# Reshaping a nanobody against a glyoxalase-like protein

The surface this nanobody covers is built around a helix of its target, a glyoxalase-like domain-containing protein from an Alphaproteobacteria bacterium. The patch continues over the loop and strand that follow the helix and reaches the end of a second helix. The binder meets it with its three CDR loops and part of its framework.

Target sequence: MTTLPAIWLDHINLPARDPERLCAWYATKLGLRAQDNIAYAPGITIAFSRGEPLPAGNLLHFGLRAESRSAVETWAQHFGVGIAFDEAAYFSARITDPEGNLFEIYWDKR

Starting nanobody: QVQLVESGGGLVQAGGSLRLSCAASGRISDIVSTGWFRQAPGKERDIVAAILVDNGITYYADSVKGRFTISRDNAKNTVYLQMNSLKPEDTAVYYCNANIWDEEEKIPDFSWGQGTQVTVSS

Residues are numbered sequentially along each chain, not by an antibody scheme. All structures and binding outcomes here are computed estimates, and none has been measured. Each design is made from, and compared with, the parent sequence, meaning the best one so far.

## CDR3 and CDR2 along the helix

The binder is first modified through Asn99 to Gln, and its predicted affinity falls sharply. In CDR3, Asn99 hydrogen-bonds to the backbone of the target's Ala27 and Thr28 and rests against Thr28 and Gly31. With glutamine, no reliable bound arrangement emerges. The amide is the same but reaches one carbon farther, which suggests there is little spare room here.

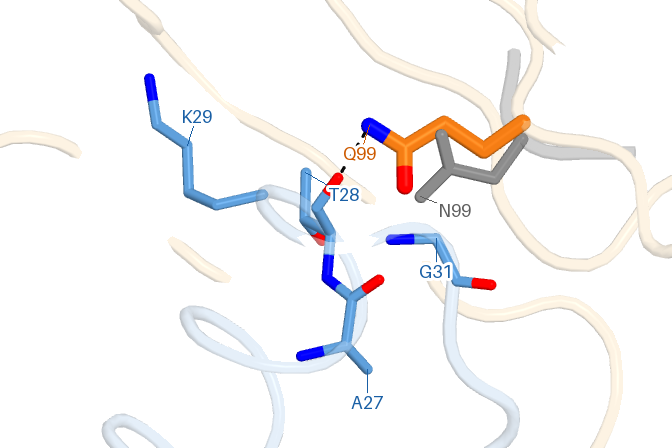
Asn99 to Gln beside target Ala27, Thr28, Lys29 and Gly31, with the old side chain gray, the new one orange and the target's residues blue. Throughout, dashed lines are the polar contacts of just the one model drawn; the text counts only contacts that most of the models share.

The Pro108 to Ala variant probably binds far less strongly. This CDR3 proline only grazes the target's Gly31, yet without it the complex cannot be modelled convincingly. So faint a contact does not explain the loss. Proline restricts the backbone, and it may be holding the loop in shape.

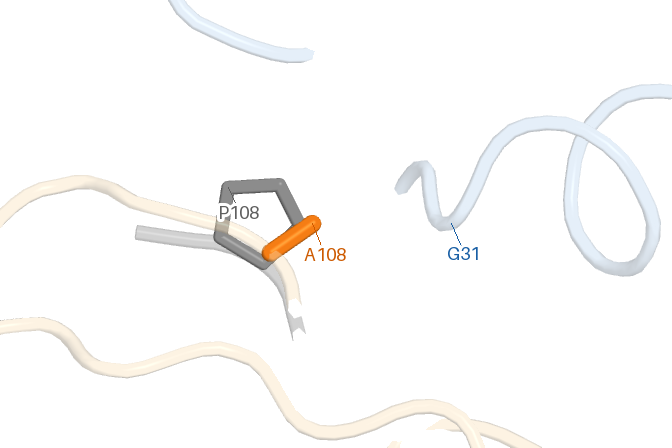
Pro108 to Ala near target Gly31.

For the binder carrying Leu52 to Gly and Glu103 to Leu, predicted association is strongly disfavored relative to the parent sequence. Leu52, in CDR2, lies against the target's Ala24, while Glu103, in CDR3, forms a salt bridge with the target's Arg33. The mutations remove a nonpolar side chain and a complementary charge, and the binder's placement becomes uncertain. Either could be responsible.

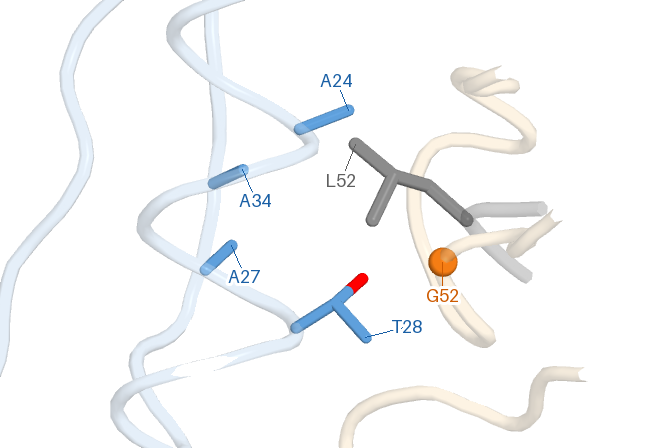
Leu52 to Gly among target Ala24, Ala27, Thr28 and Ala34.

The next design pairs Leu52 to Tyr with Phe110 to Ser, and predicted affinity is much worsened. Again there is no dependable model of the complex. Tyrosine may be too bulky for the space over the target's Ala24, while serine gives up the CDR3 ring that covers the target's Gly31 and Trp75. The two effects cannot be separated.

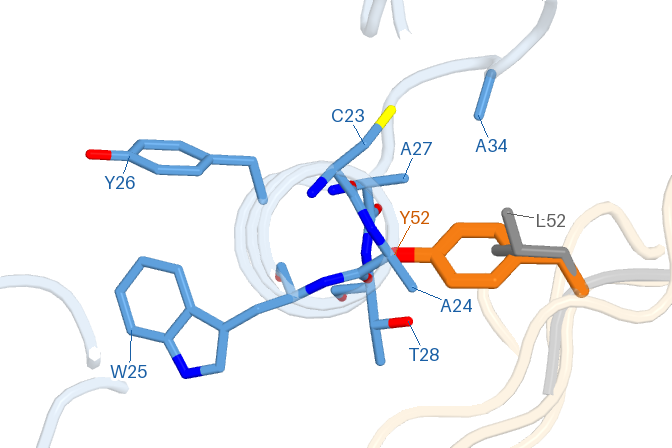
Leu52 to Tyr, laid onto the earlier design's pose, near target Ala24, Trp25, Ala27, Thr28 and Ala34.

## CDR1 and CDR3 where helix turns to strand

The form with Ser33 to Asn and Phe110 to Tyr is expected to grip the target less tightly. In CDR1, Ser33 just brushes the target's Thr28, whereas Asn33 hydrogen-bonds to the backbone of target Leu32. Tyr110 bonds to the backbone of target Leu30 and stays on Gly31, but leaves Trp75. The binder also loses Asp54's salt bridge to target Arg33 and Asn99's packing on target Thr28. New hydrogen bonds apparently do not make up for what is displaced, and the parent sequence stays.

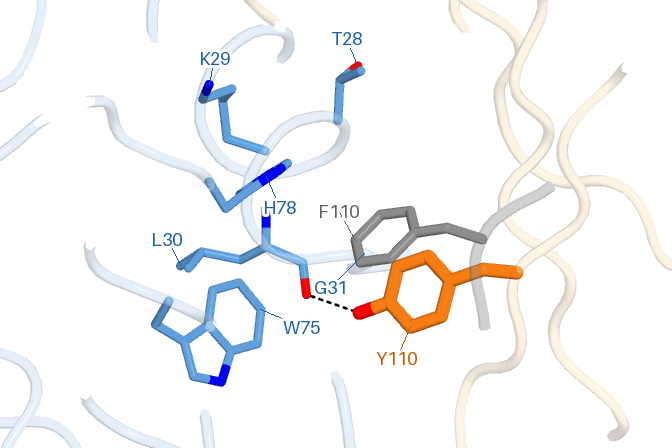
Phe110 to Tyr near target Lys29, Leu30, Gly31, Trp75 and His78.

When the binder is modified through Val32 to Asn, its predicted affinity rises. Both side chains lie against the target's Arg33, so the visible changes are elsewhere. The binder's Ser33 now hydrogen-bonds to target Thr28 and Pro108 settles onto target Gly31, although Asn99 no longer packs on Thr28. A polar amide may suit this spot beside an arginine and let CDR1 seat better. This design becomes the parent sequence.

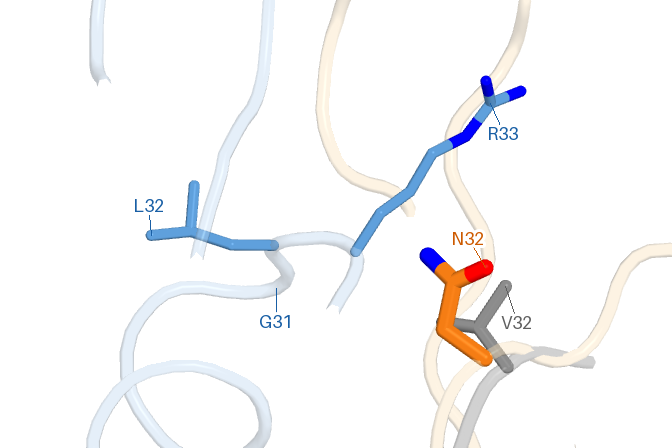
Val32 to Asn beside target Gly31, Leu32 and Arg33.

The Asn99 to Ala variant probably binds about as strongly. In this parent, Asn99 simply rests on the target's Gly31, and alanine makes only glancing contact with Ala27, Thr28 and Gly31. Given the glutamine result, the position seems to tolerate shrinking better than lengthening. The mutation is not carried into the next design.

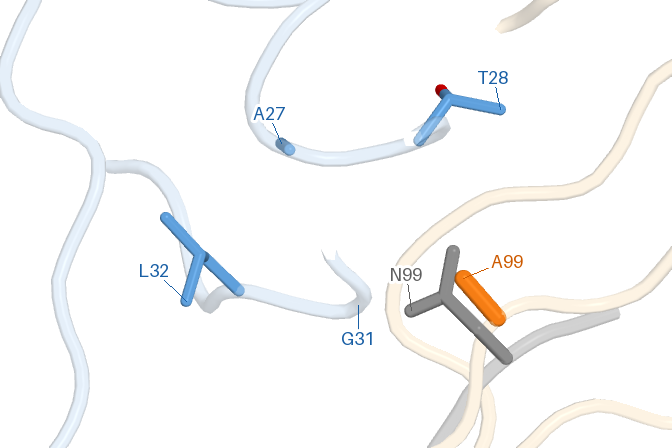
Asn99 to Ala near target Ala27, Thr28, Gly31 and Leu32.

With Ile100 to Gly and Glu103 to Asp, predicted association is favored over the parent sequence. Neither original CDR3 residue has a steady target contact in this parent. Gly100 only skims target Gly31, but Asp103 restores the salt bridge to target Arg33. The binder's Asn32 and Trp101 gain packing on target Leu32, and Asn99 returns to Thr28, while Pro108 eases off Gly31. Glycine may let the loop bend, and the shorter acid may place its charge better, but neither is tested alone. Both are carried forward.

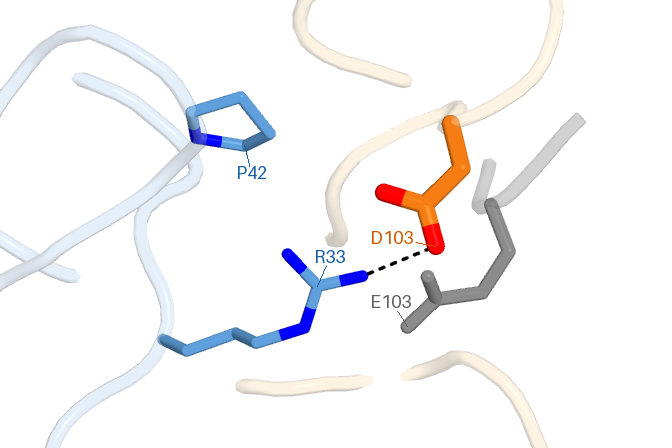
Glu103 to Asp near target Arg33 and Pro42.

## The helix face and the loops around it

Next come Thr58 to Val and Tyr59 to Phe, both in CDR2, and predicted affinity is maintained. Position 58 remains at the fringe of the target's Arg21 and Ala24. Phenylalanine covers the target's Arg21, Trp25 and Pro98 just as tyrosine does, so neither hydroxyl appears necessary. The parent sequence is unchanged.

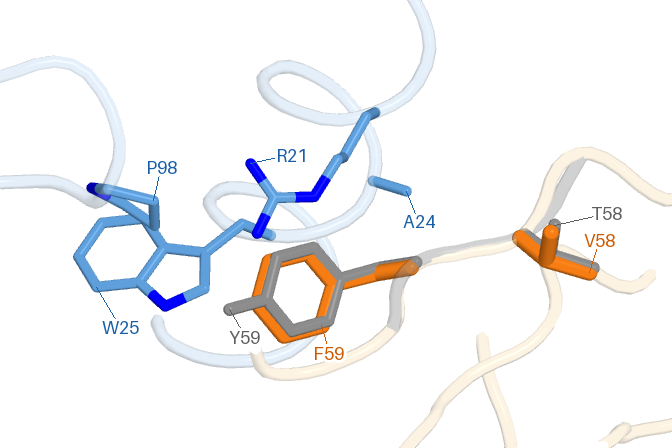
Tyr59 to Phe and Thr58 to Val near target Arg21, Ala24, Trp25 and Pro98.

The form with Thr34 to Leu and Asn99 to Ala is expected to grip more tightly. Ala99 keeps the packing on target Thr28 but gives up asparagine's hydrogen bond to that residue's backbone and its contact with Gly31. Binder position 34, in CDR1, has no steady target contact before or after, so the contacts do not explain the gain. Ala99 alone was neutral earlier, which hints that Leu34 helps from within the nanobody, though that test used a different parent. Both mutations join the parent sequence.

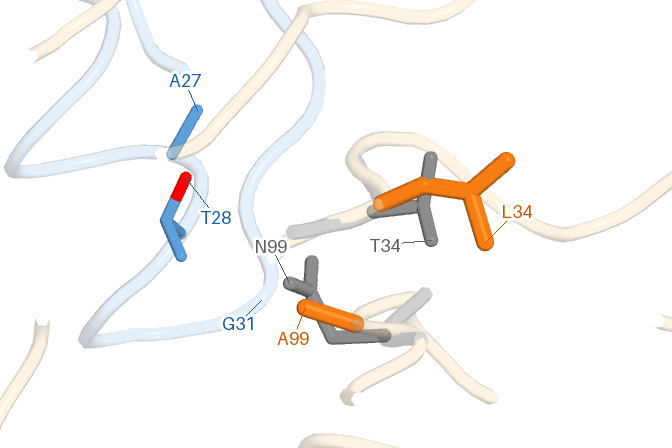
Asn99 to Ala and Thr34 to Leu, with target Ala27, Thr28 and Gly31.

Modified through Leu52 to Ile, the binder holds steady in predicted affinity. Either isomer lies on the target's Ala24 and Ala34, small nonpolar residues that suit a medium aliphatic partner. The binder's Ser33 and Ala99 lose their packing on target Thr28 at no evident cost. The parent keeps leucine.

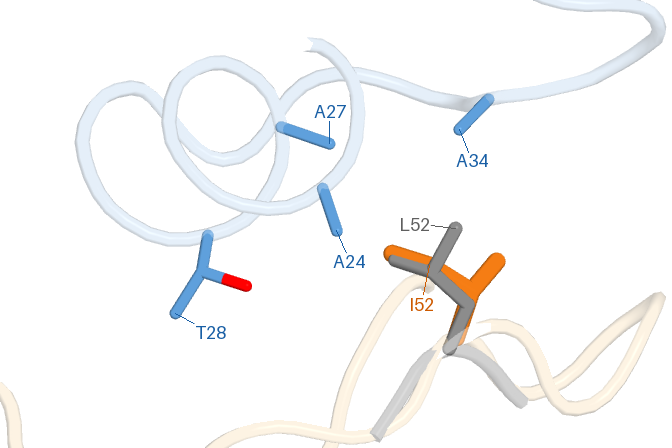
Leu52 to Ile among target Ala24, Ala27, Thr28 and Ala34.

The Pro108 to Tyr variant probably binds much less strongly. Proline now sits on the target's Trp75, and tyrosine spreads farther, onto Leu30, Gly31 and Leu32. Binder Asp54 also regains its salt bridge to target Arg33, and Phe110 reaches target Lys29. However, the binder's Ser33 loses its hydrogen bond and packing with target Thr28, and Leu52 leaves target Ala34. Since both a smaller and a larger replacement fare badly, proline's backbone constraint is the likelier asset.

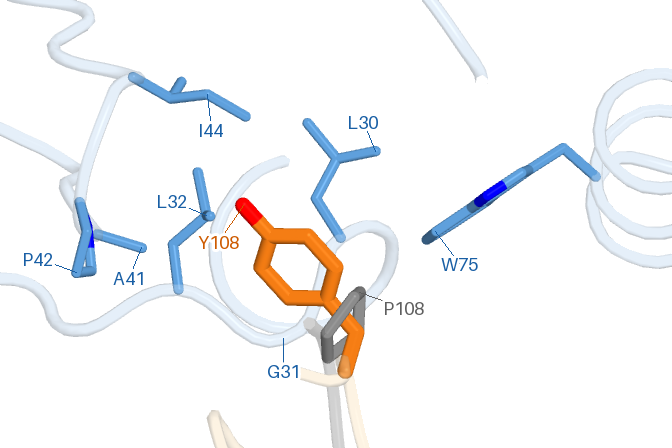
Pro108 to Tyr near target Leu30, Gly31, Leu32 and Trp75.

For the binder carrying Tyr59 to Ala and Asn97 to Asp, predicted association is heavily disfavored relative to the parent sequence. No trustworthy binding position is found. Alanine removes the ring from the target's Arg21, Trp25 and Pro98. Aspartate puts a charge at the base of CDR3, where Asn97 lightly touches target Thr28. Either change could unsettle the interface.

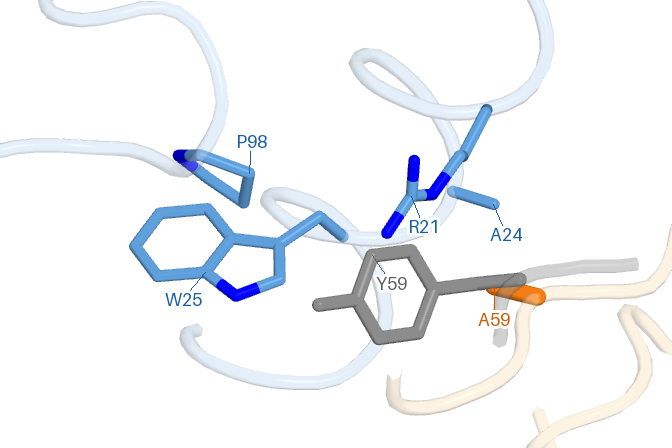
Tyr59 to Ala near target Arg21, Ala24, Trp25 and Pro98.

Another design combines Tyr59 to Ile with Asn97 to Ser, and predicted affinity is greatly worsened. Ile59 touches the target's Arg21, Ala24 and Trp25 but misses Pro98, while Ser97 makes no lasting contact. CDR1 loosens too: Asn32 loses the hydrogen bond it makes in the parent to target Leu32's backbone, and Ser33 lets go of target Thr28. A flat ring may fit position 59 better than a branched chain, but both nonaromatic replacements come with a mutation at 97, so the cause remains open.

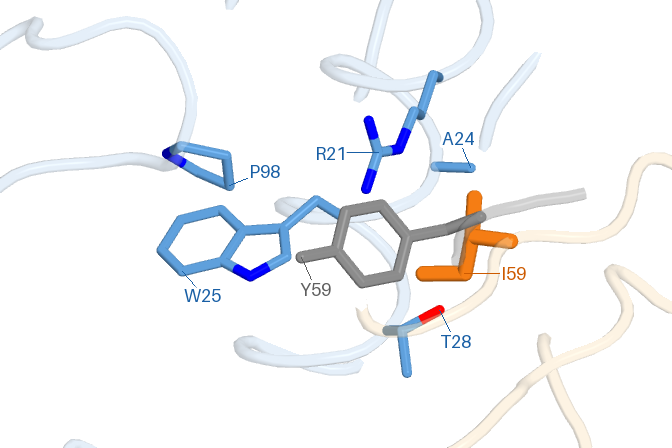
Tyr59 to Ile near target Arg21, Ala24, Trp25, Thr28 and Pro98.

The Ser33 to Arg form is expected to grip far less tightly. Serine hydrogen-bonds to the target's Thr28 and packs against it. Arginine also packs there, but bonds to the backbone. Binder Asp54 gains a salt bridge to target Arg33 and Asp103 reaches target Pro42, yet Asn32 loses its bond to target Leu32, Phe37 leaves target Lys29, and Leu52 leaves target Ala34. The long side chain seems to shift the binder out of its close fit.

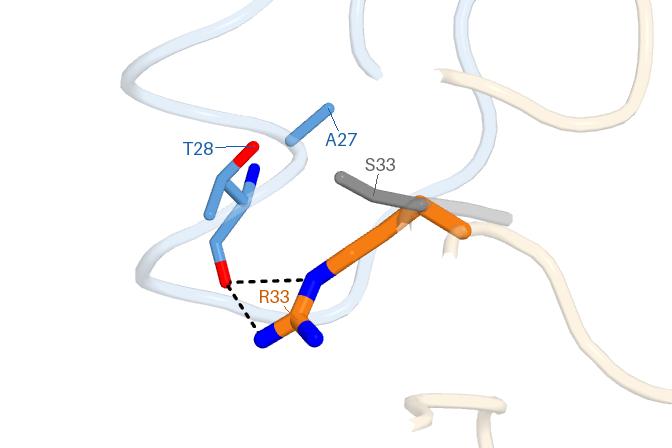
Ser33 to Arg beside target Ala27 and Thr28.

## CDR2 and its neighbors over the helix

When Tyr59 to Phe is combined with Gly100 to Ser, the binder's predicted affinity holds steady. The ring again covers the target's Arg21, Trp25 and Pro98, and serine, like glycine, only skims target Gly31. Binder Ser33 and Ala99 lose packing on target Thr28. Position 100 apparently accepts a small side chain, but neither mutation is kept.

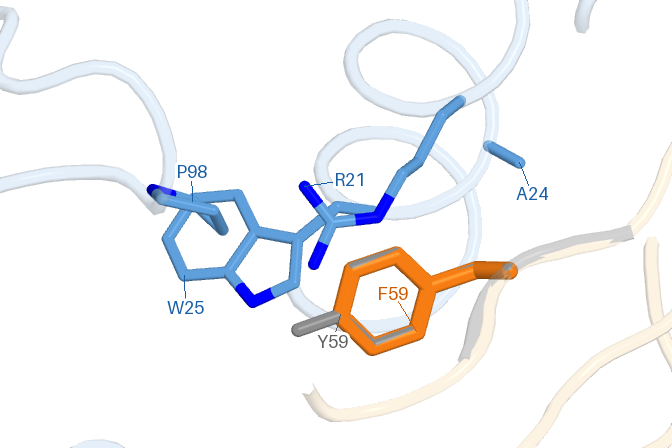
Tyr59 to Phe near target Arg21, Ala24, Trp25 and Pro98.

The variant with Asp54 to Ser and Ile57 to Gln probably binds as strongly as the parent sequence. Asp54 hardly reaches the target's Ala34, whereas serine hydrogen-bonds to its backbone. Gln57 keeps isoleucine's contact with target Glu20 and adds a hydrogen bond to target Asn37. Such bonds may merely replace bonds to water, which would explain the lack of gain. The parent stays.

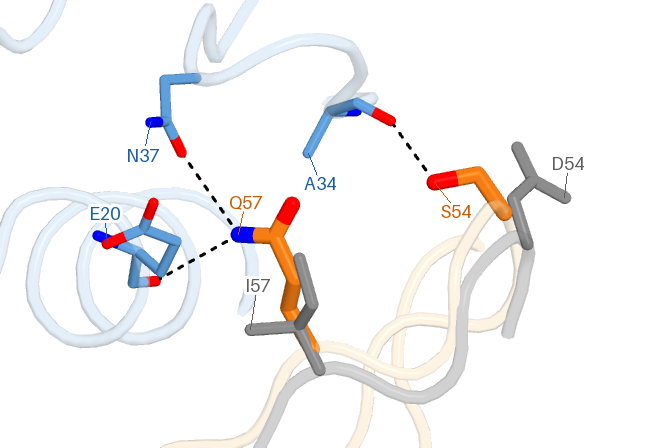
Ile57 to Gln and Asp54 to Ser near target Glu20, Ala34 and Asn37.

For the binder carrying Leu52 to Val and Gly100 to Ser, predicted association is on par with the parent sequence. Valine still covers the target's Ala24 and Ala34, and Ser100 still skims Gly31. Binder Ile57 gains contact with target Cys23 and Ala24, and Trp101 with target Ile44, while Ser33 and Ala99 lose packing on target Thr28. The exchange appears even, and the parent is retained.

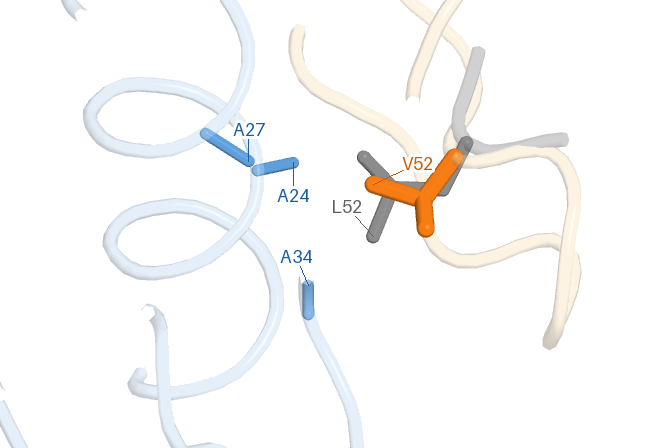
Leu52 to Val near target Ala24, Ala27 and Ala34.

With Leu52 to Val alone, predicted affinity is maintained. Valine keeps the contacts with target Ala24 and Ala34, and binder Ile57 again reaches target Cys23 and Ala24, perhaps taking up the freed space. Binder Asn32 loses its bond to the backbone of target Leu32 without a clear penalty. Leucine remains in the parent sequence.

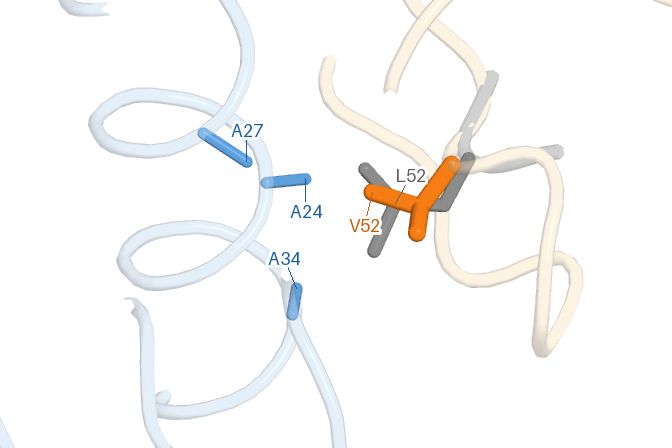
Leu52 to Val, on its own, near target Ala24, Ala27 and Ala34.

## The whole interface

The best design carries Val32 to Asn, Thr34 to Leu, Asn99 to Ala, Ile100 to Gly and Glu103 to Asp. It is predicted to bind far better than the starting nanobody, with a confidently modelled interface.

Final sequence: QVQLVESGGGLVQAGGSLRLSCAASGRISDINSLGWFRQAPGKERDIVAAILVDNGITYYADSVKGRFTISRDNAKNTVYLQMNSLKPEDTAVYYCNAAGWDDEEKIPDFSWGQGTQVTVSS

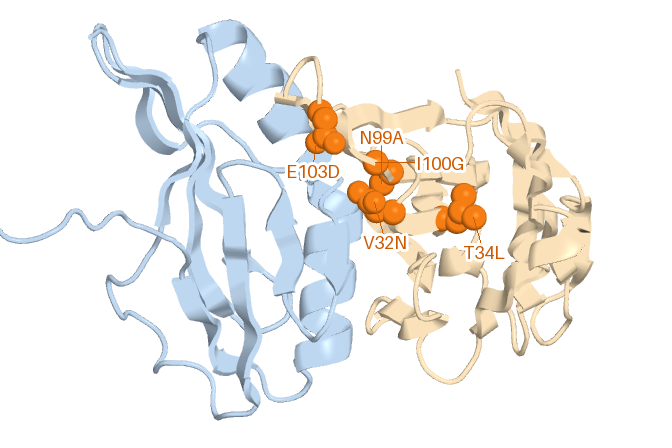
The whole final complex, with the target pale blue, the binder pale orange and the side chains that differ from the start as orange spheres.

The predictions favor a close fit around the target's Thr28. The binder surrounds it with small side chains, the hydrogen-bonding Ser33 and Ala99, supported by Phe37, Ile47 and Ala50. Farther along the helix, the models favor a medium aliphatic residue at binder position 52, over target Ala24 and Ala34. They also appear to favor an aromatic ring at 59, over target Arg21, Trp25 and Pro98.

At the target's loop and strand, the favored binder has Asn32 bonding to the backbone of Gly31 and Leu32, Trp101 lying on Leu32 and Ala41, and Asp103 pairing with Arg33. Gly or Ser at 100 and Leu34 accompany this arrangement, though their separate contributions are unresolved. Pro108 rests on target Trp75, and Phe110 covers target Leu30, Gly31 and His78. Framework Asp46 and Asp62, never varied here, pair with the target's Lys29 and Arg21.

The predictions argue against replacing binder Pro108 or putting long side chains at 33 or 99. Less certainly, because the mutations came in pairs, they disfavor glycine or tyrosine at 52, removing the rings at 59 or 110, and altering Asn97. Above all, they do not reward extra contacts that come at the expense of the existing fit against the helix.